A leucine on a loop of potato cysteine protease inhibitor 8 lies where a helix and a strand of a 66-residue minibinder both meet this target. All structures and binding effects described here are computed, not measured.

Target sequence: LVLPEVYDQDGNPLRIGERYIIKNPLLGAGAVYLDNIGNLQCPNAVLQHMSIPQFLGKGTPVVFIRKSESDYGDVVRLMTAVYIKFFVKTTKLCVDETVWKVNNEQLVVTGGNVGNENDIFKIKKTDLVIRGMKNVYKLLHCPSHLECKNIGSTFKNGYPRLVTVNDEKDFIPFVFIKA

Starting binder: MKSLAALIIRMARRYDPNADIEVRVDKADNTVTIIIYVRSKNYDYKYVLRREDGKEELVDVEASER

Here is the predicted structure of the unmutated complex.
């Protein structure tokens, strides 16, 4: 039995190891990006651009990673475990620490580890209909396979941040754009 | 009932709990148009949804800086 594929906005399956922009289509721009919130350490915040000048910008590409090494050509499938890692081209950042995790404040941040079952995410399809958009999904954080929580949003530390949410009706939608 | 309008309102309040949210509903023939205005500290959003046969579609999103 094979679970359905996850698709990008061009209608192609998401592939493990390839680069994608994650975008919230309800914000216009909505792209997810990595930035530093006020310290000397590597950037660790997972933020969203909004469709207004001070938040307008490109996203930071991600790659999806599976714990067991897979051949080139593996596709991401609905409700299967993946790790999410920002793809960063420069050595000015701590690239080995750009794997996503959820911290004790329920914020999505970097500093996770491929292979840590607490840093697992899954992708679920939504029934949302948005003109001009196909294949609208939501993200879930699924630590240790025990229970999944939707990824939602909040405004914290002066930025629009991704968080886990407890209410099943609470989530933000995401689309994927090949980078 | 589809929850797209409710999802937008919940999302907007998570970004700004003090946002002024106005919802207008216009019923014409077999179509319901829902317009959601979000006025927040730093931005204004206008969402236009169309509902037909119990399904909601977001047909337009406009944003402007405050």
């Amino acid at each position: 039995l094979v679970l359905p594929e996850v698709y990008d906005q061009d209608g192609n399956p998401l592939r493990i190891g390839e680069r994608y922009i994650i975008k919230n289509p309800l914000l216009g721009a909505g792209a997810v990006y990595l930035d530093n919130i006020g310290n000397l350490q590597c950037p660790n915040a997972v933020l969203q651009h909004m469709s207004i000048p001070q938040f307008l910008g490109k996203g930071t590409p991600v790659v999806f990673i599976r714990k067991s090494e897979s051949d080139y050509g593996d596709v991401v499938r609905l409700m299967t475990a993946v790790y999410i890692k920002f793809f960063v081209k420069t050595t000015k950042l701590c690239v080995d620490e750009t794997v996503w995790k959820v911290n004790n404040e329920q914020l999505v941040v970097t500093g996770g580890n491929v292979g840590n079952e607490n840093d697992i995410f899954k992708i679920k399809k939504t029934d949302l209909v948005i003109r001009g958009m196909k294949n609208v999904y939501k993200l879930l954080h699924c630590p240790s396979h025990l229970e999944c929580k939707n990824i939602g949003s909040t405004f914290k530390n002066g930025y629009p941040r991704l968080v886990t949410v407890n209410d099943e009706k609470d989530f933000i939608p995401f689309v994927f754009i090949k980078a | 009932m589809k929850s797209l309008a409710a999802l937008i309102i919940r999302m907007a309040r998570r970004y700004d709990p003090n946002a002024d949210i106005e919802v207008r509903v216009d019923k014409a023939d077999n179509t319901v148009t829902i317009i959601i205005y979000v006025r927040s500290k730093n931005y204004d959003y206008k969402y236009v949804l169309r509902r037909e046969d119990g399904k909601e579609e977001l047909v337009d999103v406009e944003a402007s800086e405050r």

That leucine, target Leu26, touches binder Ile8 and Tyr47. The binder's first helix also reaches target Leu128, Ser153 and Asp170, while its fourth strand pairs with the target backbone at Val129 and Arg131. Each variant mutates the binder and is compared with the best design so far.

What happens when Val59 goes to Met and Glu65 to Asp, both on the fourth strand?

Result: The rank is about the same, so the starting design stays. Position 59 still rests against target Arg131, and position 65 against target Pro53. Binder Glu57 loses its salt bridge to Arg131 at no evident net cost.

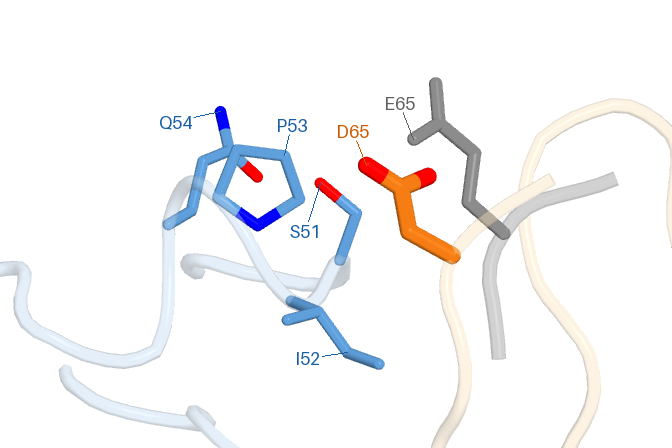
Glu65 to Asp near target Ile52, Pro53 and Gln54, with the old side chain gray, the new one orange and target residues blue. Throughout, dashed lines are the polar contacts of just the one model drawn; the text goes by what most predictions agree on, which may be fewer bonds.

How does Leu4 to Phe, on the first helix, fare?

Result: It ranks higher and is carried forward. Leucine meets only target Leu128, whereas phenylalanine also reaches Leu26 and Ile130, probably filling the hydrophobic space between these loops. Elsewhere, binder Tyr15 gains a hydrogen bond to target Asn24, and binder Tyr45 changes backbone partners.

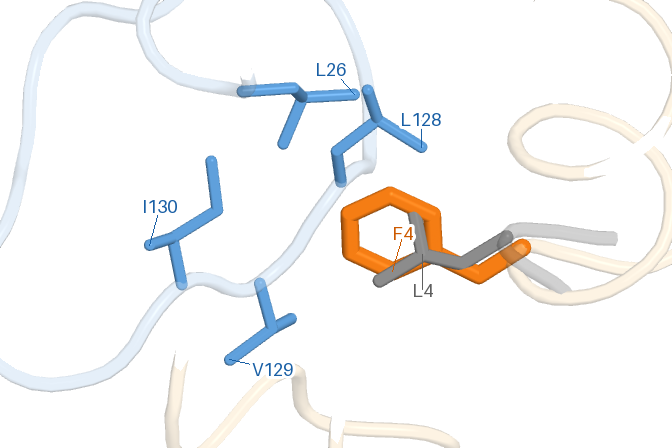
Leu4 to Phe beside target Leu26, Leu128 and Ile130.

What follows from Phe4 to Val, with Leu58 to Phe on the fourth strand?

Result: This variant ranks lower and is dropped. Valine only grazes target Leu26, Leu128 and Val129. Binder Phe58 keeps the backbone pairing and the contact with target Ile130, and adds Leu26. Losing the ring at position 4 seems the likelier cause, though neither mutation is tested alone.

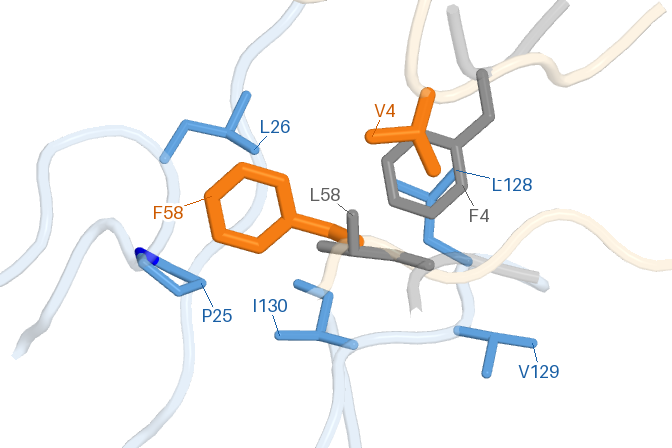
Phe4 to Val and Leu58 to Phe around target Leu26, Leu128 and Ile130.

What about Pro17 to Val, in a binder loop, together with Glu65 to Asp?

Result: The ranking hardly moves, and neither is kept. Valine gives up proline's contact with target Phe155, and position 65 has no lasting partner before or after. The proline contact appears dispensable.

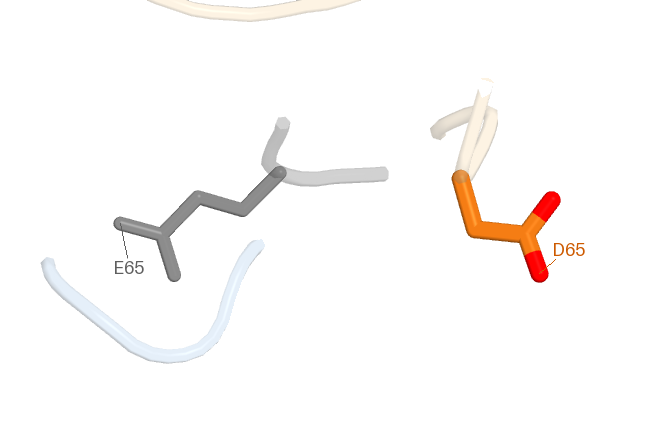
Glu65 to Asp, with the old binder overlaid on the new pose and no target residue near enough to draw.

Where does Val61 to Leu, on the fourth strand, rank?

Result: About level with the best design so far, so Val61 stays. The longer side chain turns a glancing touch on target Leu26 into a steady contact. The contacts do not explain why this brings no gain.

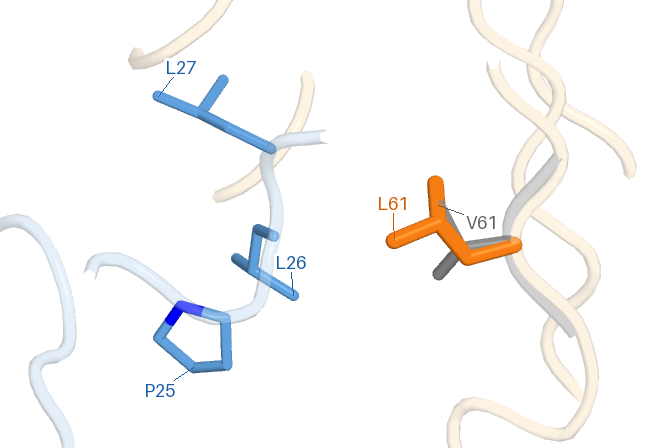
Val61 to Leu next to target Pro25, Leu26 and Leu27.

How do Leu58 to Arg and Glu65 to Val fare together?

Result: They rank lower and are discarded. Leu58 lies against target Ile130 while its backbone hydrogen-bonds to Val129 and Arg131; arginine merely leans on Val129. Binder Phe4 also loses target Leu26 and Ile130, and position 65 stays unengaged. A charged side chain plausibly suits this hydrophobic spot poorly and unsettles the strand pairing.

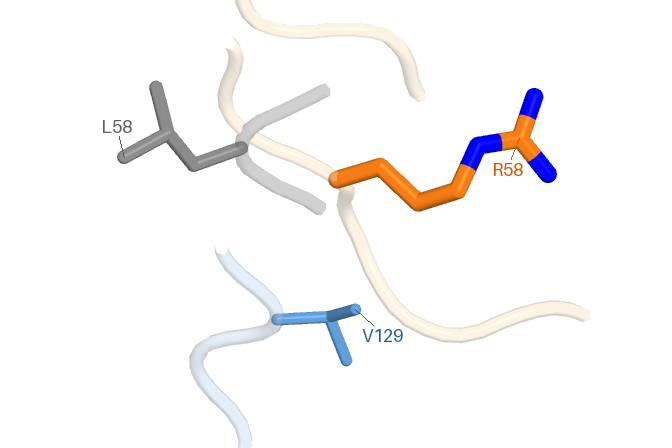
Leu58 to Arg by target Val129, with the old binder overlaid on the new pose.

What happens with Arg14 to Phe on the first helix and Glu56 to Lys on the fourth strand?

Result: The variant ranks far lower and is dropped. It cannot be placed reliably on the target, so its contacts are unknown. Arg14 forms a salt bridge with target Asp170 and a hydrogen bond to the Ser153 backbone, neither possible for a phenyl ring. Glu56 only brushes target Val129, so suspicion falls mainly on position 14.

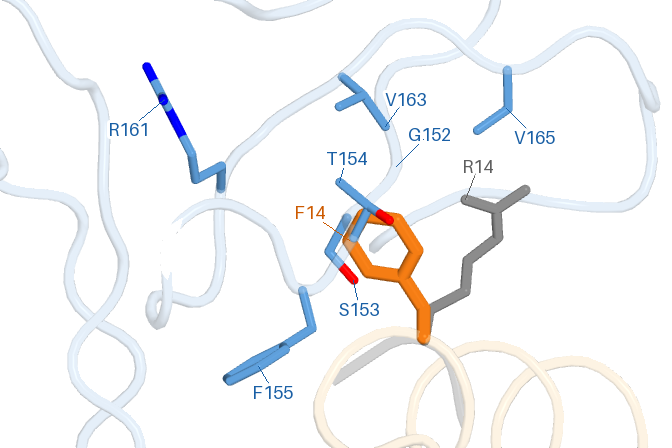
Arg14 to Phe, placed on the earlier pose, near target Ser153, Phe155 and Val165.

What comes of Arg10 to Asn on the first helix with Ala63 to Ile on the fourth strand?

Result: The pair ranks higher, and both mutations join Phe4. Position 10 trades its contact and hydrogen bond with target Lys169 for contact with Asp170. Alanine only skims target Gly28 and Ile52, whereas isoleucine settles against Leu27 and Ile52. Burying more hydrophobic surface may outweigh the hydrogen bonds lost by binder Arg14 and Tyr15, but either mutation could be responsible.

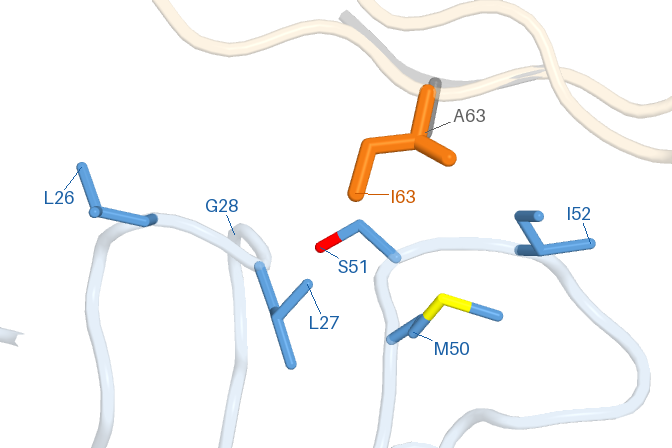
Ala63 to Ile near target Leu27 and Ile52, with the old binder overlaid on the new pose.

How does the design respond to Leu7 to Asp on the first helix and Glu57 to Arg on the fourth strand?

Result: It ranks much lower, and neither is kept. No dependable model of the complex emerges. Leu7 sits against target Leu128, Asp170 and Phe171, so aspartate would bring a charge beside hydrophobic groups and another acid. Glu57 lies along target Val129 and Arg131, where arginine would face a like charge. Either mismatch could explain the fall.

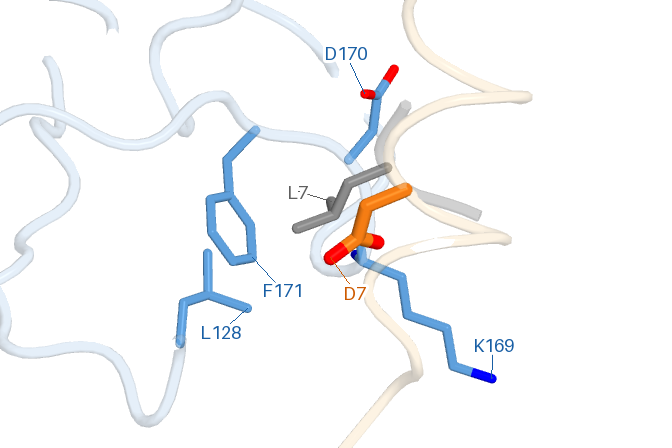
Leu7 to Asp, placed on the earlier pose, among target Leu128, Asp170 and Phe171.

What does Tyr43 to His, on the third strand, do?

Result: Histidine ranks lower, so Tyr43 stays. Tyrosine spans target Met50, Ile52, Phe55 and Phe155. Histidine keeps Met50 and Ile52 and adds Ser51, but loses the phenylalanines. The smaller, more polar ring probably covers this hydrophobic patch less well.

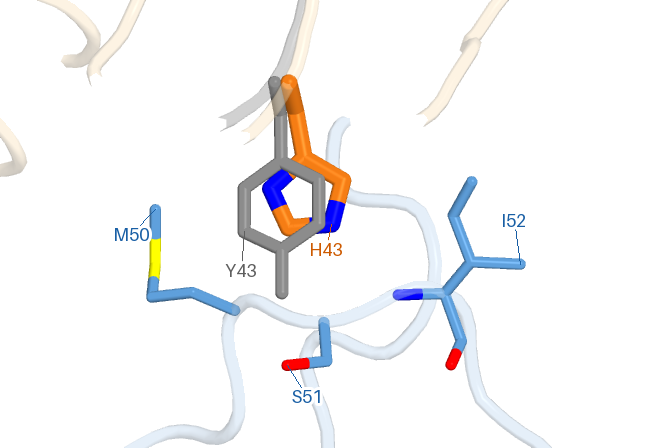
Tyr43 to His by target Met50, Ser51 and Ile52, with the old binder overlaid on the new pose.

Where does Ala6 to Glu, on the first helix, leave the design?

Result: Its rank is essentially unchanged, and Ala6 stays. Neither side chain holds a steady contact with the target, which may be why the added charge is tolerated.

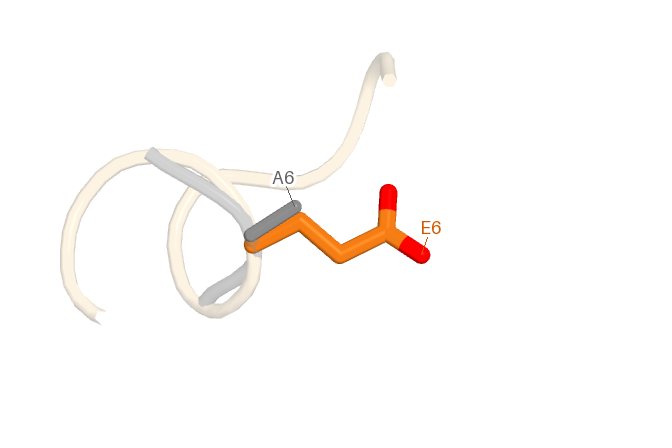
Ala6 to Glu, with no target residue close enough to draw.

And if Ala6 to Glu comes with Leu7 to Ile?

Result: This also ranks about the same and is not adopted. Glu6 now forms a salt bridge with target Lys169. Ile7 retains leucine's hydrophobic partners, target Leu128 and Phe171, but not Asp170. Salt bridges open to water often contribute little, which may apply here.

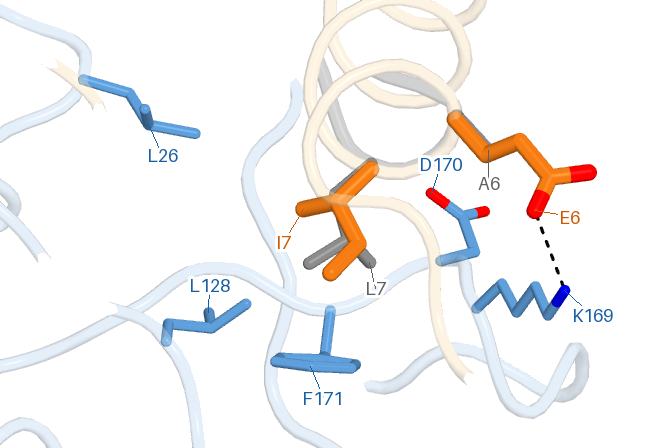
Ala6 to Glu and Leu7 to Ile near target Leu128, Lys169 and Phe171.

How does Arg14 to Tyr fare?

Result: It ranks far lower, so Arg14 stays. Tyrosine still touches target Val165 and hydrogen-bonds to Asp170, but the salt bridge and the bond to the Ser153 backbone disappear. Binder Tyr15 also loses its hydrogen bond to Ser153. Together with the phenylalanine variant, this suggests that a neutral ring cannot replace arginine's charge and hydrogen-bonding reach.

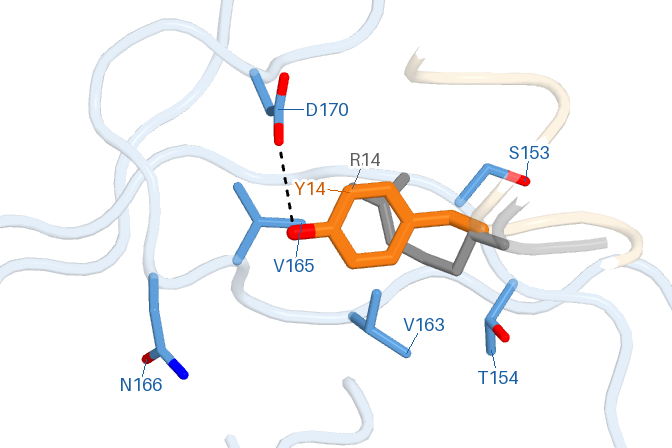
Arg14 to Tyr among target Ser153, Thr154, Val165 and Asp170.

What is the effect of Phe4 to Leu with Ile63 to Val?

Result: Together they rank much lower and are discarded. Leu4 keeps target Leu128 but lets go of Leu26 and Ile130. Val63 touches target Pro53 instead of Leu27 and Ile52. Both side chains remain hydrophobic, so reach probably matters. Leucine is already known to rank below phenylalanine at position 4, but valine's share is unresolved.

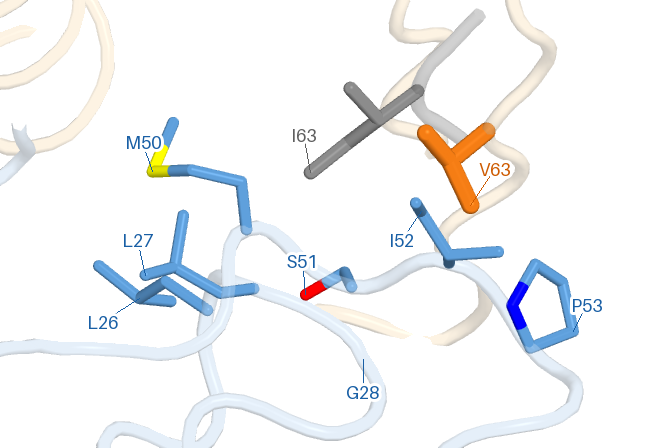
Ile63 to Val near target Leu27, Ile52 and Pro53.

What happens when Tyr43 to His is combined with Val61 to Leu?

Result: The combination ranks lower and is dropped. His43 touches target Met50 and hydrogen-bonds to its backbone, but loses Ile52, Phe55 and Phe155. Leu61 again firms up contact with target Leu26. Since each mutation has been tried alone, histidine is the likely cause.

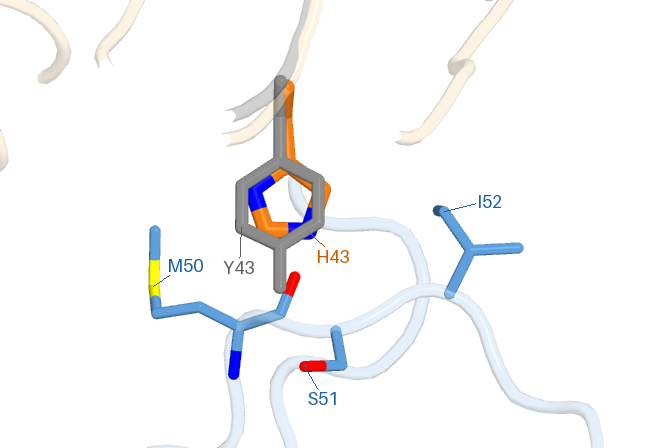
Tyr43 to His beside target Met50, Ser51 and Ile52, with the old binder overlaid on the new pose.

What about binder Arg50 to His on the third strand, with Leu58 to Ala?

Result: This variant ranks lower and is not kept. His50 has no steady target partner, and the change removes a like charge near target Arg131. However, Ala58 touches only target Val129, losing Ile130 and the backbone pairing, and the binder shifts position. Any relief from repulsion is probably outweighed by losing the bulky anchor at position 58.

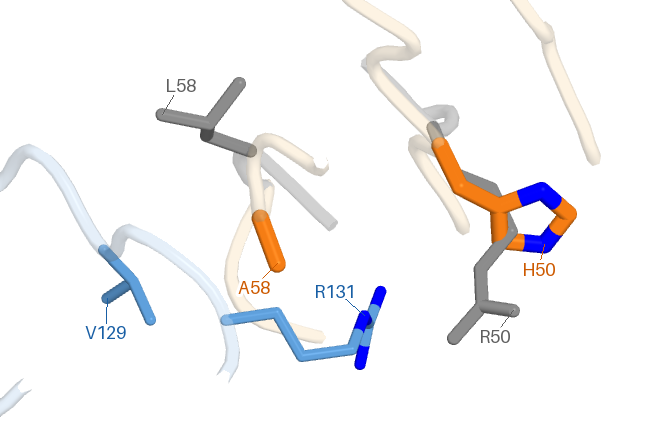
Arg50 to His and Leu58 to Ala near target Val129 and Arg131, with the old binder overlaid on the new pose.

The best design overall carries Leu4 to Phe, Arg10 to Asn and Ala63 to Ile. It ranks higher than the start, and its interface is predicted with confidence.

Final binder: MKSFAALIINMARRYDPNADIEVRVDKADNTVTIIIYVRSKNYDYKYVLRREDGKEELVDVEISER

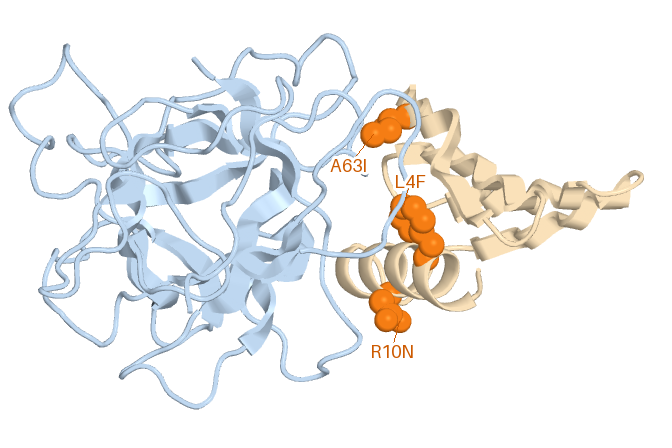
The final complex, with the target pale blue, the binder pale orange and side chains that differ from the start as orange spheres.

Against this target, the predictions favor broad hydrophobic coverage alongside a charged anchor. On the binder's first helix, that means phenylalanine at position 4 to span target Leu26, Leu128 and Ile130, leucine or isoleucine at 7 for target Leu128 and Phe171, and arginine at 14 for target Asp170 and Ser153. On the strands, they favor tyrosine at 43 over the patch around target Met50, and a bulky hydrophobic residue such as leucine at 58, where the backbones pair. Isoleucine at 63 and asparagine at 10 are favored as a pair.

The predictions argue against an aromatic ring at 14 and histidine at 43. From paired mutations, they also caution against smaller side chains at 4, 58 and 63, arginine at 58, and aspartate at 7 combined with arginine at 57.